User: The target is a phosphopantetheine attachment site from Gammaproteobacteria.

Target sequence: MLDAQQVKNEVLDNIIQEVATILSEKSQPITQLESATAFSELSLTSLDLAELISNLEARYEVDPFEELVAITSVVTIDDLAAAYTLGLSGQSEETHDALSEELKAIKNQTR

Starting minibinder sequence: SMFSKKSPETQREILEILNEVAERRGLPPYEPPSEKEVLEALEEIGNEPPPGNIEPVRRLVRLLRQ

Here is the predicted structure of the unmutated complex.
Amino acid sequence: MLDAQQVKNEVLDNIIQEVATILSEKSQPITQLESATAFSELSLTSLDLAELISNLEARYEVDPFEELVAITSVVTIDDLAAAYTLGLSGQSEETHDALSEELKAIKNQTR
Amino acid sequence: SMFSKKSPETQREILEILNEVAERRGLPPYEPPSEKEVLEALEEIGNEPPPGNIEPVRRLVRLLRQ
Repeated sequence: MLDAQQVKNEVLDNIIQEVATILSEKSQPITQLESATAFSELSLTSLDLAELISNLEARYEVDPFEELVAITSVVTIDDLAAAYTLGLSGQSEETHDALSEELKAIKNQTR
Repeated sequence: SMFSKKSPETQREILEILNEVAERRGLPPYEPPSEKEVLEALEEIGNEPPPGNIEPVRRLVRLLRQ
């Protein structure tokens, strides 16, 4: 099981690769992509970002913007990576929380 | 992405999203659109830098990909 930082690093690498692909397809100038790079500093449109997010949803099978993160709060590549890292940890935590809720119900009955 | 092949319900959802954006821009509602008009509208509203129209554009992308 990867820890949260290892997961974020893998997600970050995938996002950077996808952004580079989009820029190449648009014949955009070579740009150094870092986690702190804002999407507004790139020649990406809202449609490009929406398609990137659609690809990430397919890859990771989570939608962190449904309840966890406001999509309008995503400014940098790092923000996007953090959103999916949180979404991925939420899948594991949901399973754990469901068991914890069951145990709490049992304790309440015996008191 | 084939608008004309979507169910009538999905076509209605797409039109509703386009009309929400048109209203916010002070533009008249779309007439029942052709495939070309849908794709042109998607490109037009999606052409802003993020976050721009990210929420309606994302909804449209999902409907057109299903």

Reply: Every structure and change in binding discussed here is a prediction, not a measurement.

User: What does R62Q do to the binder?

Reply: Predicted affinity rises, and this mutant becomes the best design so far. Arg62, on the binder's third helix, forms salt bridges with the target's Glu57 and Asp63, whereas the neutral Gln62 hydrogen-bonds to Asp63. The binder's Gly52 backbone also gains a hydrogen bond to target Ser46, while its Glu55 leaves target Ile71. These contacts do not clearly explain why giving up salt bridges helps.

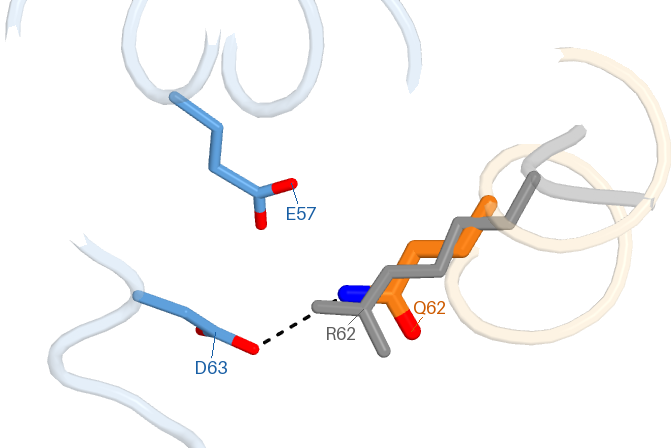
R62Q near the target's Glu57 and Asp63, with the old side chain gray, the new one orange and target residues blue. These views use one predicted model apiece and draw its polar contacts as dashes; a bond that most other predictions lack is treated as absent in the text.

User: Building on that, what about P50Y, E55L and Q62E?

Reply: The mutant ranks far lower. In the binder's loop, Pro50 rests against target Phe39, Leu44, Thr45 and Leu49. Tyr50 keeps Leu49 and reaches Val74, with new hydrogen bonds to the target backbone, while Leu55 contacts target Ile71 instead of Thr72. Glu62, however, puts a negative charge beside the target's Glu57 and Asp63. Repulsion is a plausible cause, though not an isolated one.

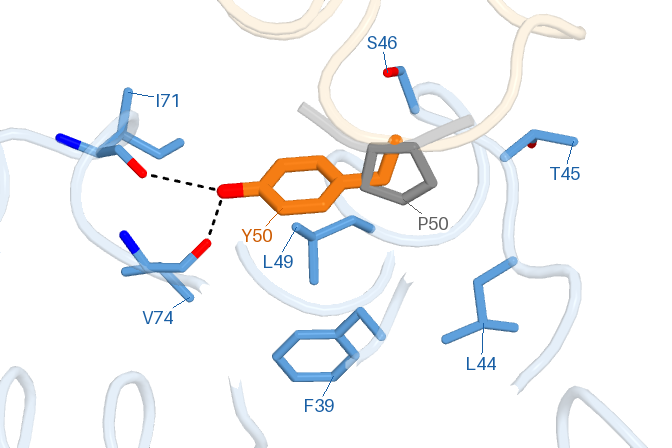
P50Y with the target's Phe39, Leu44, Thr45, Leu49, Ile71 and Val74.

User: And E48K, I54V and Q62R?

Reply: They bring a large predicted loss, with no reliable placement on the target. Valine would shorten the binder's Ile54, which fits against target Ser46, Leu49, Ala50 and Ile71. Lys48 reverses a charge where the binder's backbone bonds to Ser46, and Arg62 undoes the earlier improvement. Any of these could contribute.

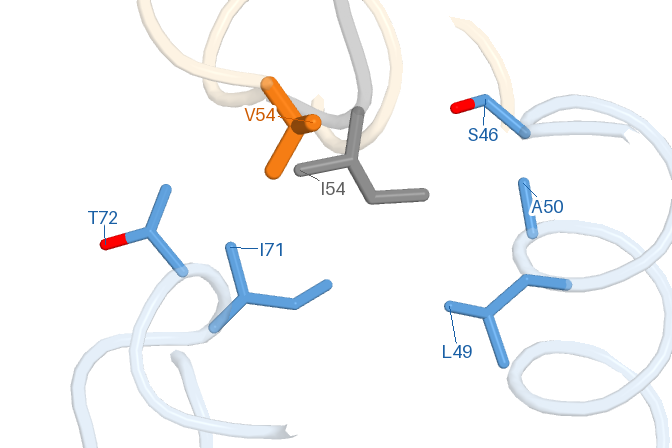
I54V, laid onto the earlier design's pose, with the target's Ser46, Leu49, Ala50 and Ile71.

User: How does P51Y fare alone?

Reply: It is predicted to bind much more weakly. The binder's Pro51 only grazes target Ser46, and Tyr51 finds no stable partner. The binder's Pro50 also loses target Phe39, and Gly52 loses its bond to Ser46. Proline restricts the backbone, so removing it may unsettle this loop.

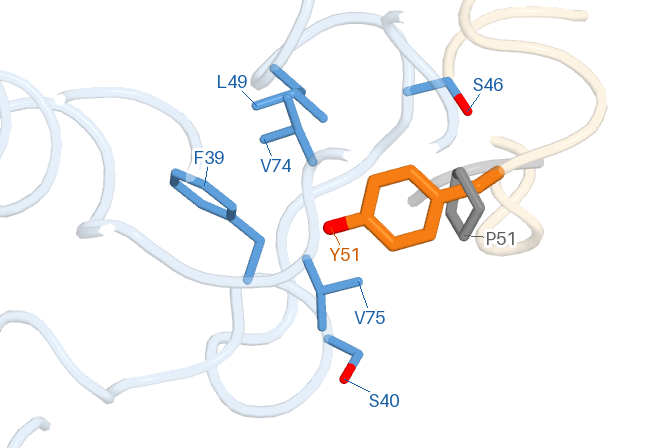
P51Y with the target's Phe39, Ser46, Leu49 and Val74.

User: What happens with E43Q, E48Q, G52E and R58L?

Reply: This mutant ranks higher, and all four replacements carry forward. The binder's Arg58 lies against target Ile53, Phe65 and Ile71 and pairs with Glu57 and Asp63. Leu58 instead settles on Ala50 and Ile53, a nonpolar surface suited to leucine. Gln48 and Glu52 preserve the backbone bonds to target Ser46, and Gln43 still only brushes Leu47. Position 58 changes its contacts most, but the credit belongs to the group.

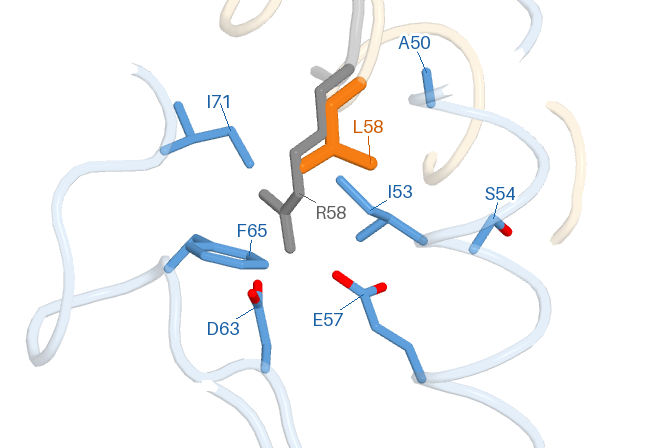
R58L with the target's Ala50, Ile53, Glu57, Asp63, Phe65 and Ile71.

User: From there, what do E55D, L58Q and Q62D give?

Reply: Predicted affinity falls sharply, and the binding arrangement becomes uncertain. Gln58 would put a polar group on target Ala50 and Ile53. Asp62 would bring negative charge toward target Glu57 and Asp63, both now hydrogen-bonded by Gln62. Asp55 also shortens a side chain that touches target Ile71. The mismatches in polarity and charge are reasonable suspects.

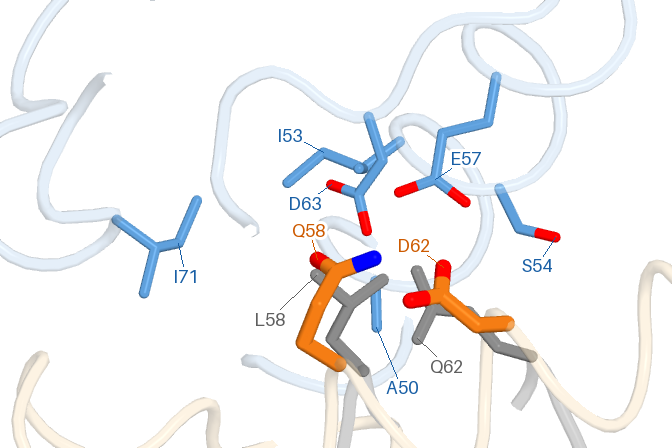
L58Q and Q62D, laid onto the earlier design's pose, with the target's Ala50, Ile53, Glu57 and Asp63.

User: What about F3Y, P32D and P51Y together?

Reply: The result is a predicted gain, making this the best design so far. Binder positions 3 and 32 have no lasting target contact before or after. Tyr51 now lays its ring against target Leu49 and hydrogen-bonds to the backbone of Val74. The binder's Val61 picks up target Glu51, while Pro50 draws away from Leu44 and Thr45. Since P51Y alone ranks far lower in the earlier design, its value probably depends on the surrounding sequence, perhaps the neighboring Glu52.

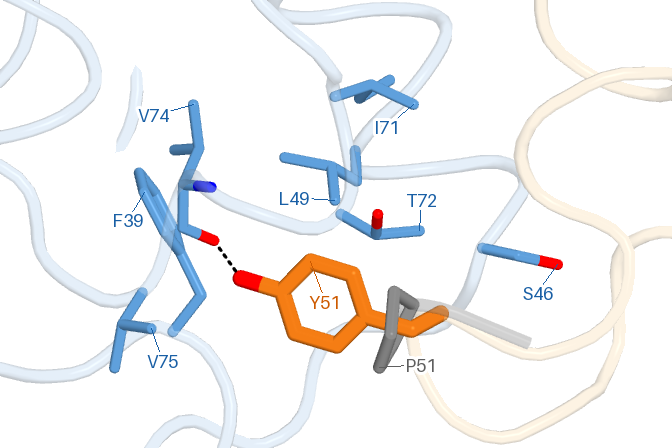
P51Y with the target's Phe39, Ser46, Leu49, Ile71 and Val74.

User: On that design, how do Q48H, P49L, P50N and V57N do?

Reply: They rank far lower, and no dependable pose emerges. The binder's Pro49 and Pro50 touch the target only lightly, but may shape the loop that presents Gln48's backbone to target Ser46. Asn57 also puts a polar side chain where valine meets target Leu47. A looser loop or poorer nonpolar contact could each be responsible.

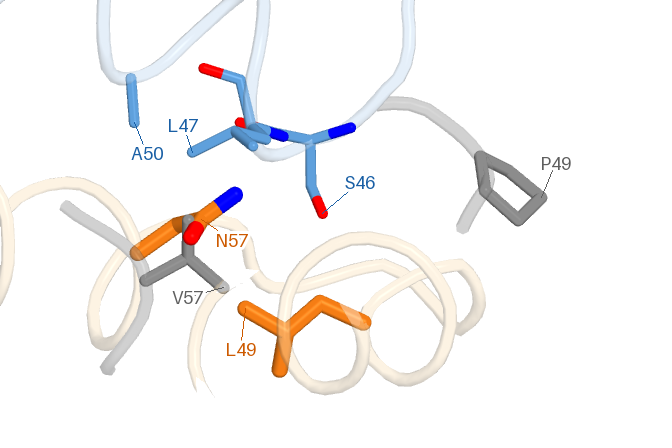
V57N and P49L, laid onto the earlier design's pose, with the target's Ser46, Leu47 and Ala50.

User: And L58I?

Reply: Predicted affinity is essentially unchanged, so Leu58 stays. Isoleucine covers the same target residues, Ala50 and Ile53, and small contact gains at binder Glu55 and Val57 bring no clear benefit. This spot seems to accept either shape of an equally sized nonpolar side chain.

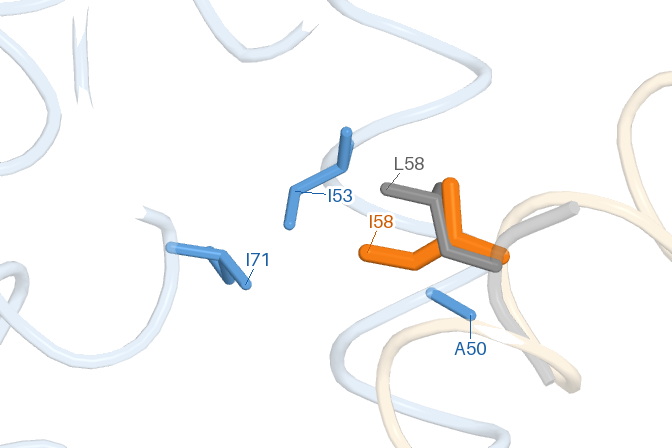
L58I with the target's Ala50, Ile53 and Ile71.

User: What about L58V?

Reply: That mutant is predicted to bind far more weakly. Val58 still reaches target Ala50 and Ile53, but the binder's Tyr51 loses target Leu49 and its Glu52 loses the bond to Ser46. Isoleucine branches near the backbone as valine does, so size is the likelier problem: one carbon fewer may shift how the binder sits.

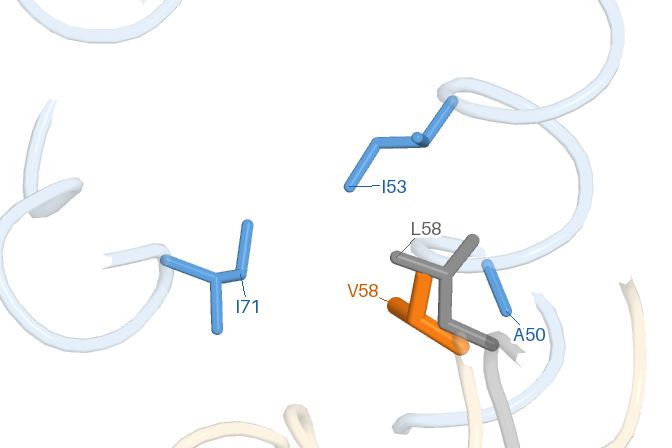
L58V with the target's Ala50, Ile53 and Ile71.

User: What comes of Q48K, E52I, Q62K and R65A?

Reply: A large predicted loss follows. Lys48 keeps the backbone bonding to target Ser46, and Lys62 makes salt bridges with target Glu57 and Asp63. But Ile52 loses Ser46, Ala65 gives up arginine's contacts with target Ser54 and Asn55, and the binder's Tyr51 leaves Leu49 and Val74. The new charge pairs apparently cannot offset losses on both sides of the interface.

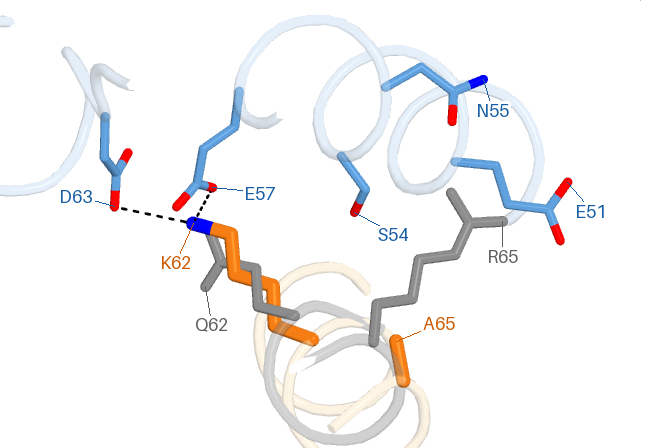
Q62K and R65A with the target's Ser54, Asn55, Glu57 and Asp63.

User: How about L42D, Q43L and E52L?

Reply: The mutant ranks much lower and adopts a different pose. Leu42, on the binder's second helix, normally leans on target Leu47, whereas Asp42 hydrogen-bonds to Ser46. Leu43 skims target Leu44, and Leu52 trades the Ser46 bond for contact with Phe39, Leu49 and Val74. Losing the leucine pairing may let the binder shift, though the replacements cannot be judged separately.

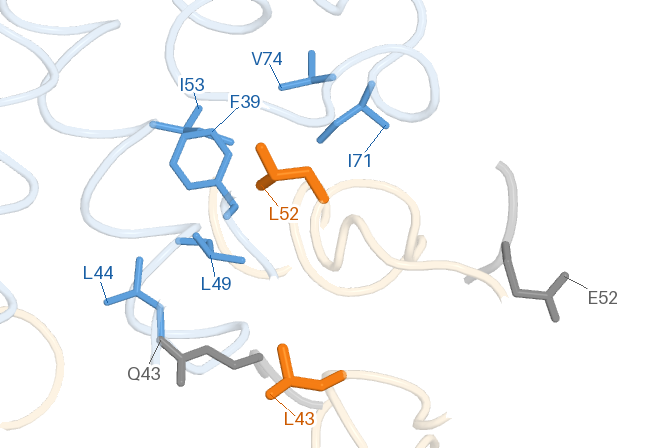
E52L and Q43L, with the old binder laid onto the new pose, near the target's Phe39, Leu44, Leu49 and Val74.

User: What do Q48Y, E52Y, I54Y and V57M do?

Reply: Predicted affinity drops steeply. Tyr48 and Tyr52 retain the backbone bonds to target Ser46, and Met57 still meets Leu47. Tyr54 keeps target Leu49 and Ile71 but exchanges Ser46 and Ala50 for Ile53, while the binder's Gln62 loses Asp63. The ring may be too bulky for isoleucine's place, although so many contacts survive that they explain the drop only partly.

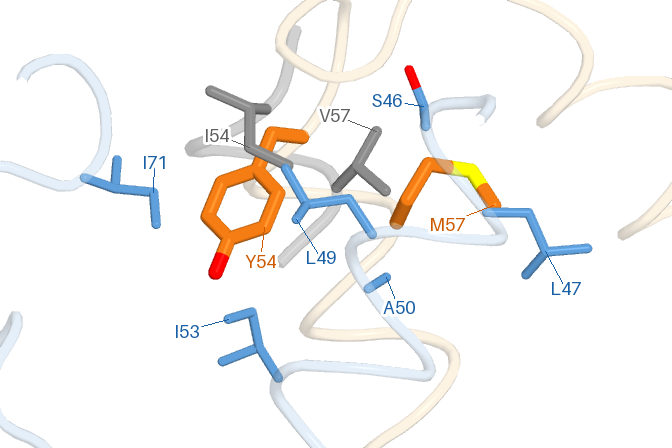
I54Y and V57M with the target's Ser46, Leu47, Leu49, Ala50, Ile53 and Ile71.

User: And I45K, Y51H and R65K?

Reply: This combination ranks lower. The binder's His51 makes neither of tyrosine's contacts with target Leu49 and Val74, and Glu52 loses its bond to Ser46. Lys65 hydrogen-bonds to target Ser54 but no longer reaches Asn55, while position 45 remains marginal. Losing the tyrosine's contacts plausibly accounts for part of the decline.

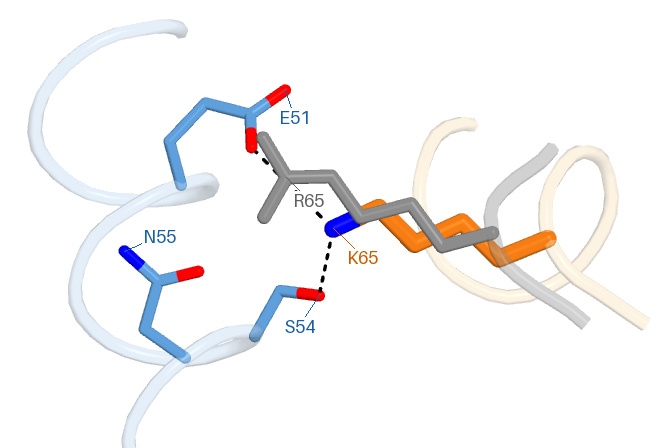
R65K with the target's Glu51, Ser54 and Asn55.

User: What is the effect of Y3L, Q48E and Y51E?

Reply: Binding is predicted to weaken. The binder's Leu3 stays off the interface, and Glu48 keeps the backbone bonding to target Ser46. Glutamate at binder position 51 merely skims target Ser40, abandoning Leu49 and Val74, and Glu52 again loses Ser46. As with histidine, this suggests that tyrosine's ring and hydroxyl matter in this version of the loop.

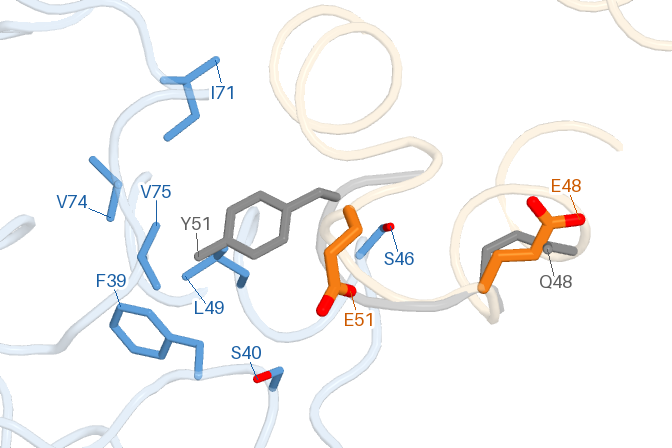
Y51E and Q48E with the target's Ser40, Ser46, Leu49 and Val74.

User: What about G46Q?

Reply: It produces a large predicted loss. Gly46, at the end of the binder's second helix, makes backbone hydrogen bonds with target Thr45, Ser46 and Leu47. Gln46 touches Thr45 and Leu47 and hydrogen-bonds to Thr45, but the backbone network rearranges, with the binder's Asn47 taking over at Ser46. Binder Leu42 loses Leu47, and Tyr51 loses Val74. Having no side chain probably lets glycine approach closely enough to seat this region.

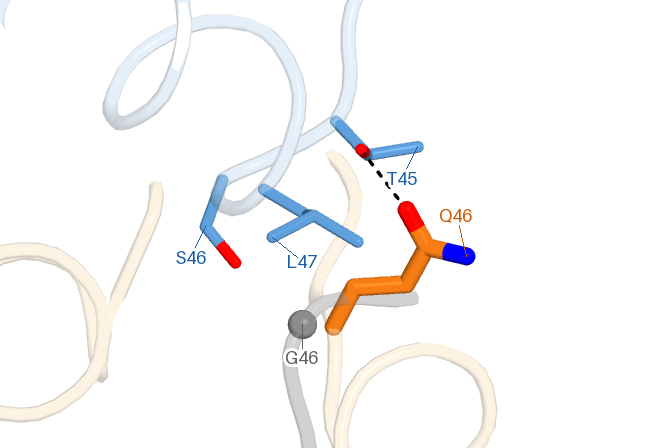
G46Q with the target's Thr45, Ser46 and Leu47.

User: Which design is best overall, and what does this target want?

Reply: The best carries F3Y, P32D, E43Q, E48Q, P51Y, G52E, R58L and R62Q. It ranks far higher than the start, with a confidently predicted interface.

Final sequence: SMYSKKSPETQREILEILNEVAERRGLPPYEDPSEKEVLEALQEIGNQPPYENIEPVLRLVQLLRQ

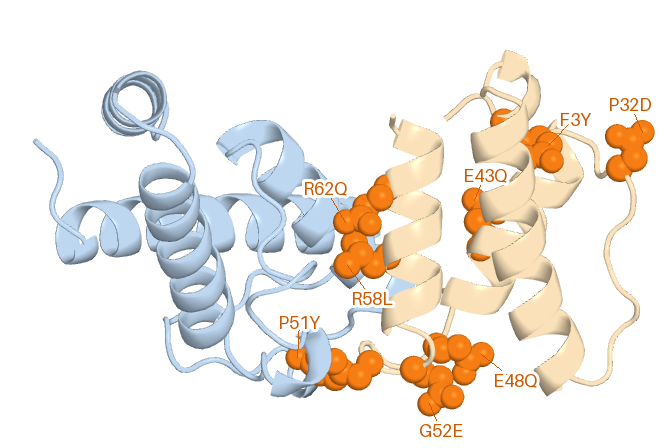
The final complex, with the target pale blue, the binder pale orange and side chains that differ from the start as orange spheres.

The predictions favor a binder backbone held close to the target's Thr45, Ser46 and Leu47, using glycine at 46 and the backbones of 48 and 52. They favor well-fitted nonpolar side chains around it: Leu42 and Val57 on target Leu47, Ile54 among Leu49, Ala50 and Ile71, and leucine or isoleucine at 58 on Ala50 and Ile53, with Val61 alongside.

In the final loop, they favor Tyr51 reaching target Leu49 and the Val74 backbone. At the polar edge, they prefer neutral Gln62 beside target Glu57 and Asp63, and retain Arg65 by Ser54 and Asn55.

The clearest things to avoid are glutamine in place of Gly46 and shrinking position 58 to valine. Acidic residues at 62, polar ones at 42, 57 or 58, resizing Ile54 and replacing Pro49 or Pro50 also look unfavorable, though that evidence comes only from combined replacements.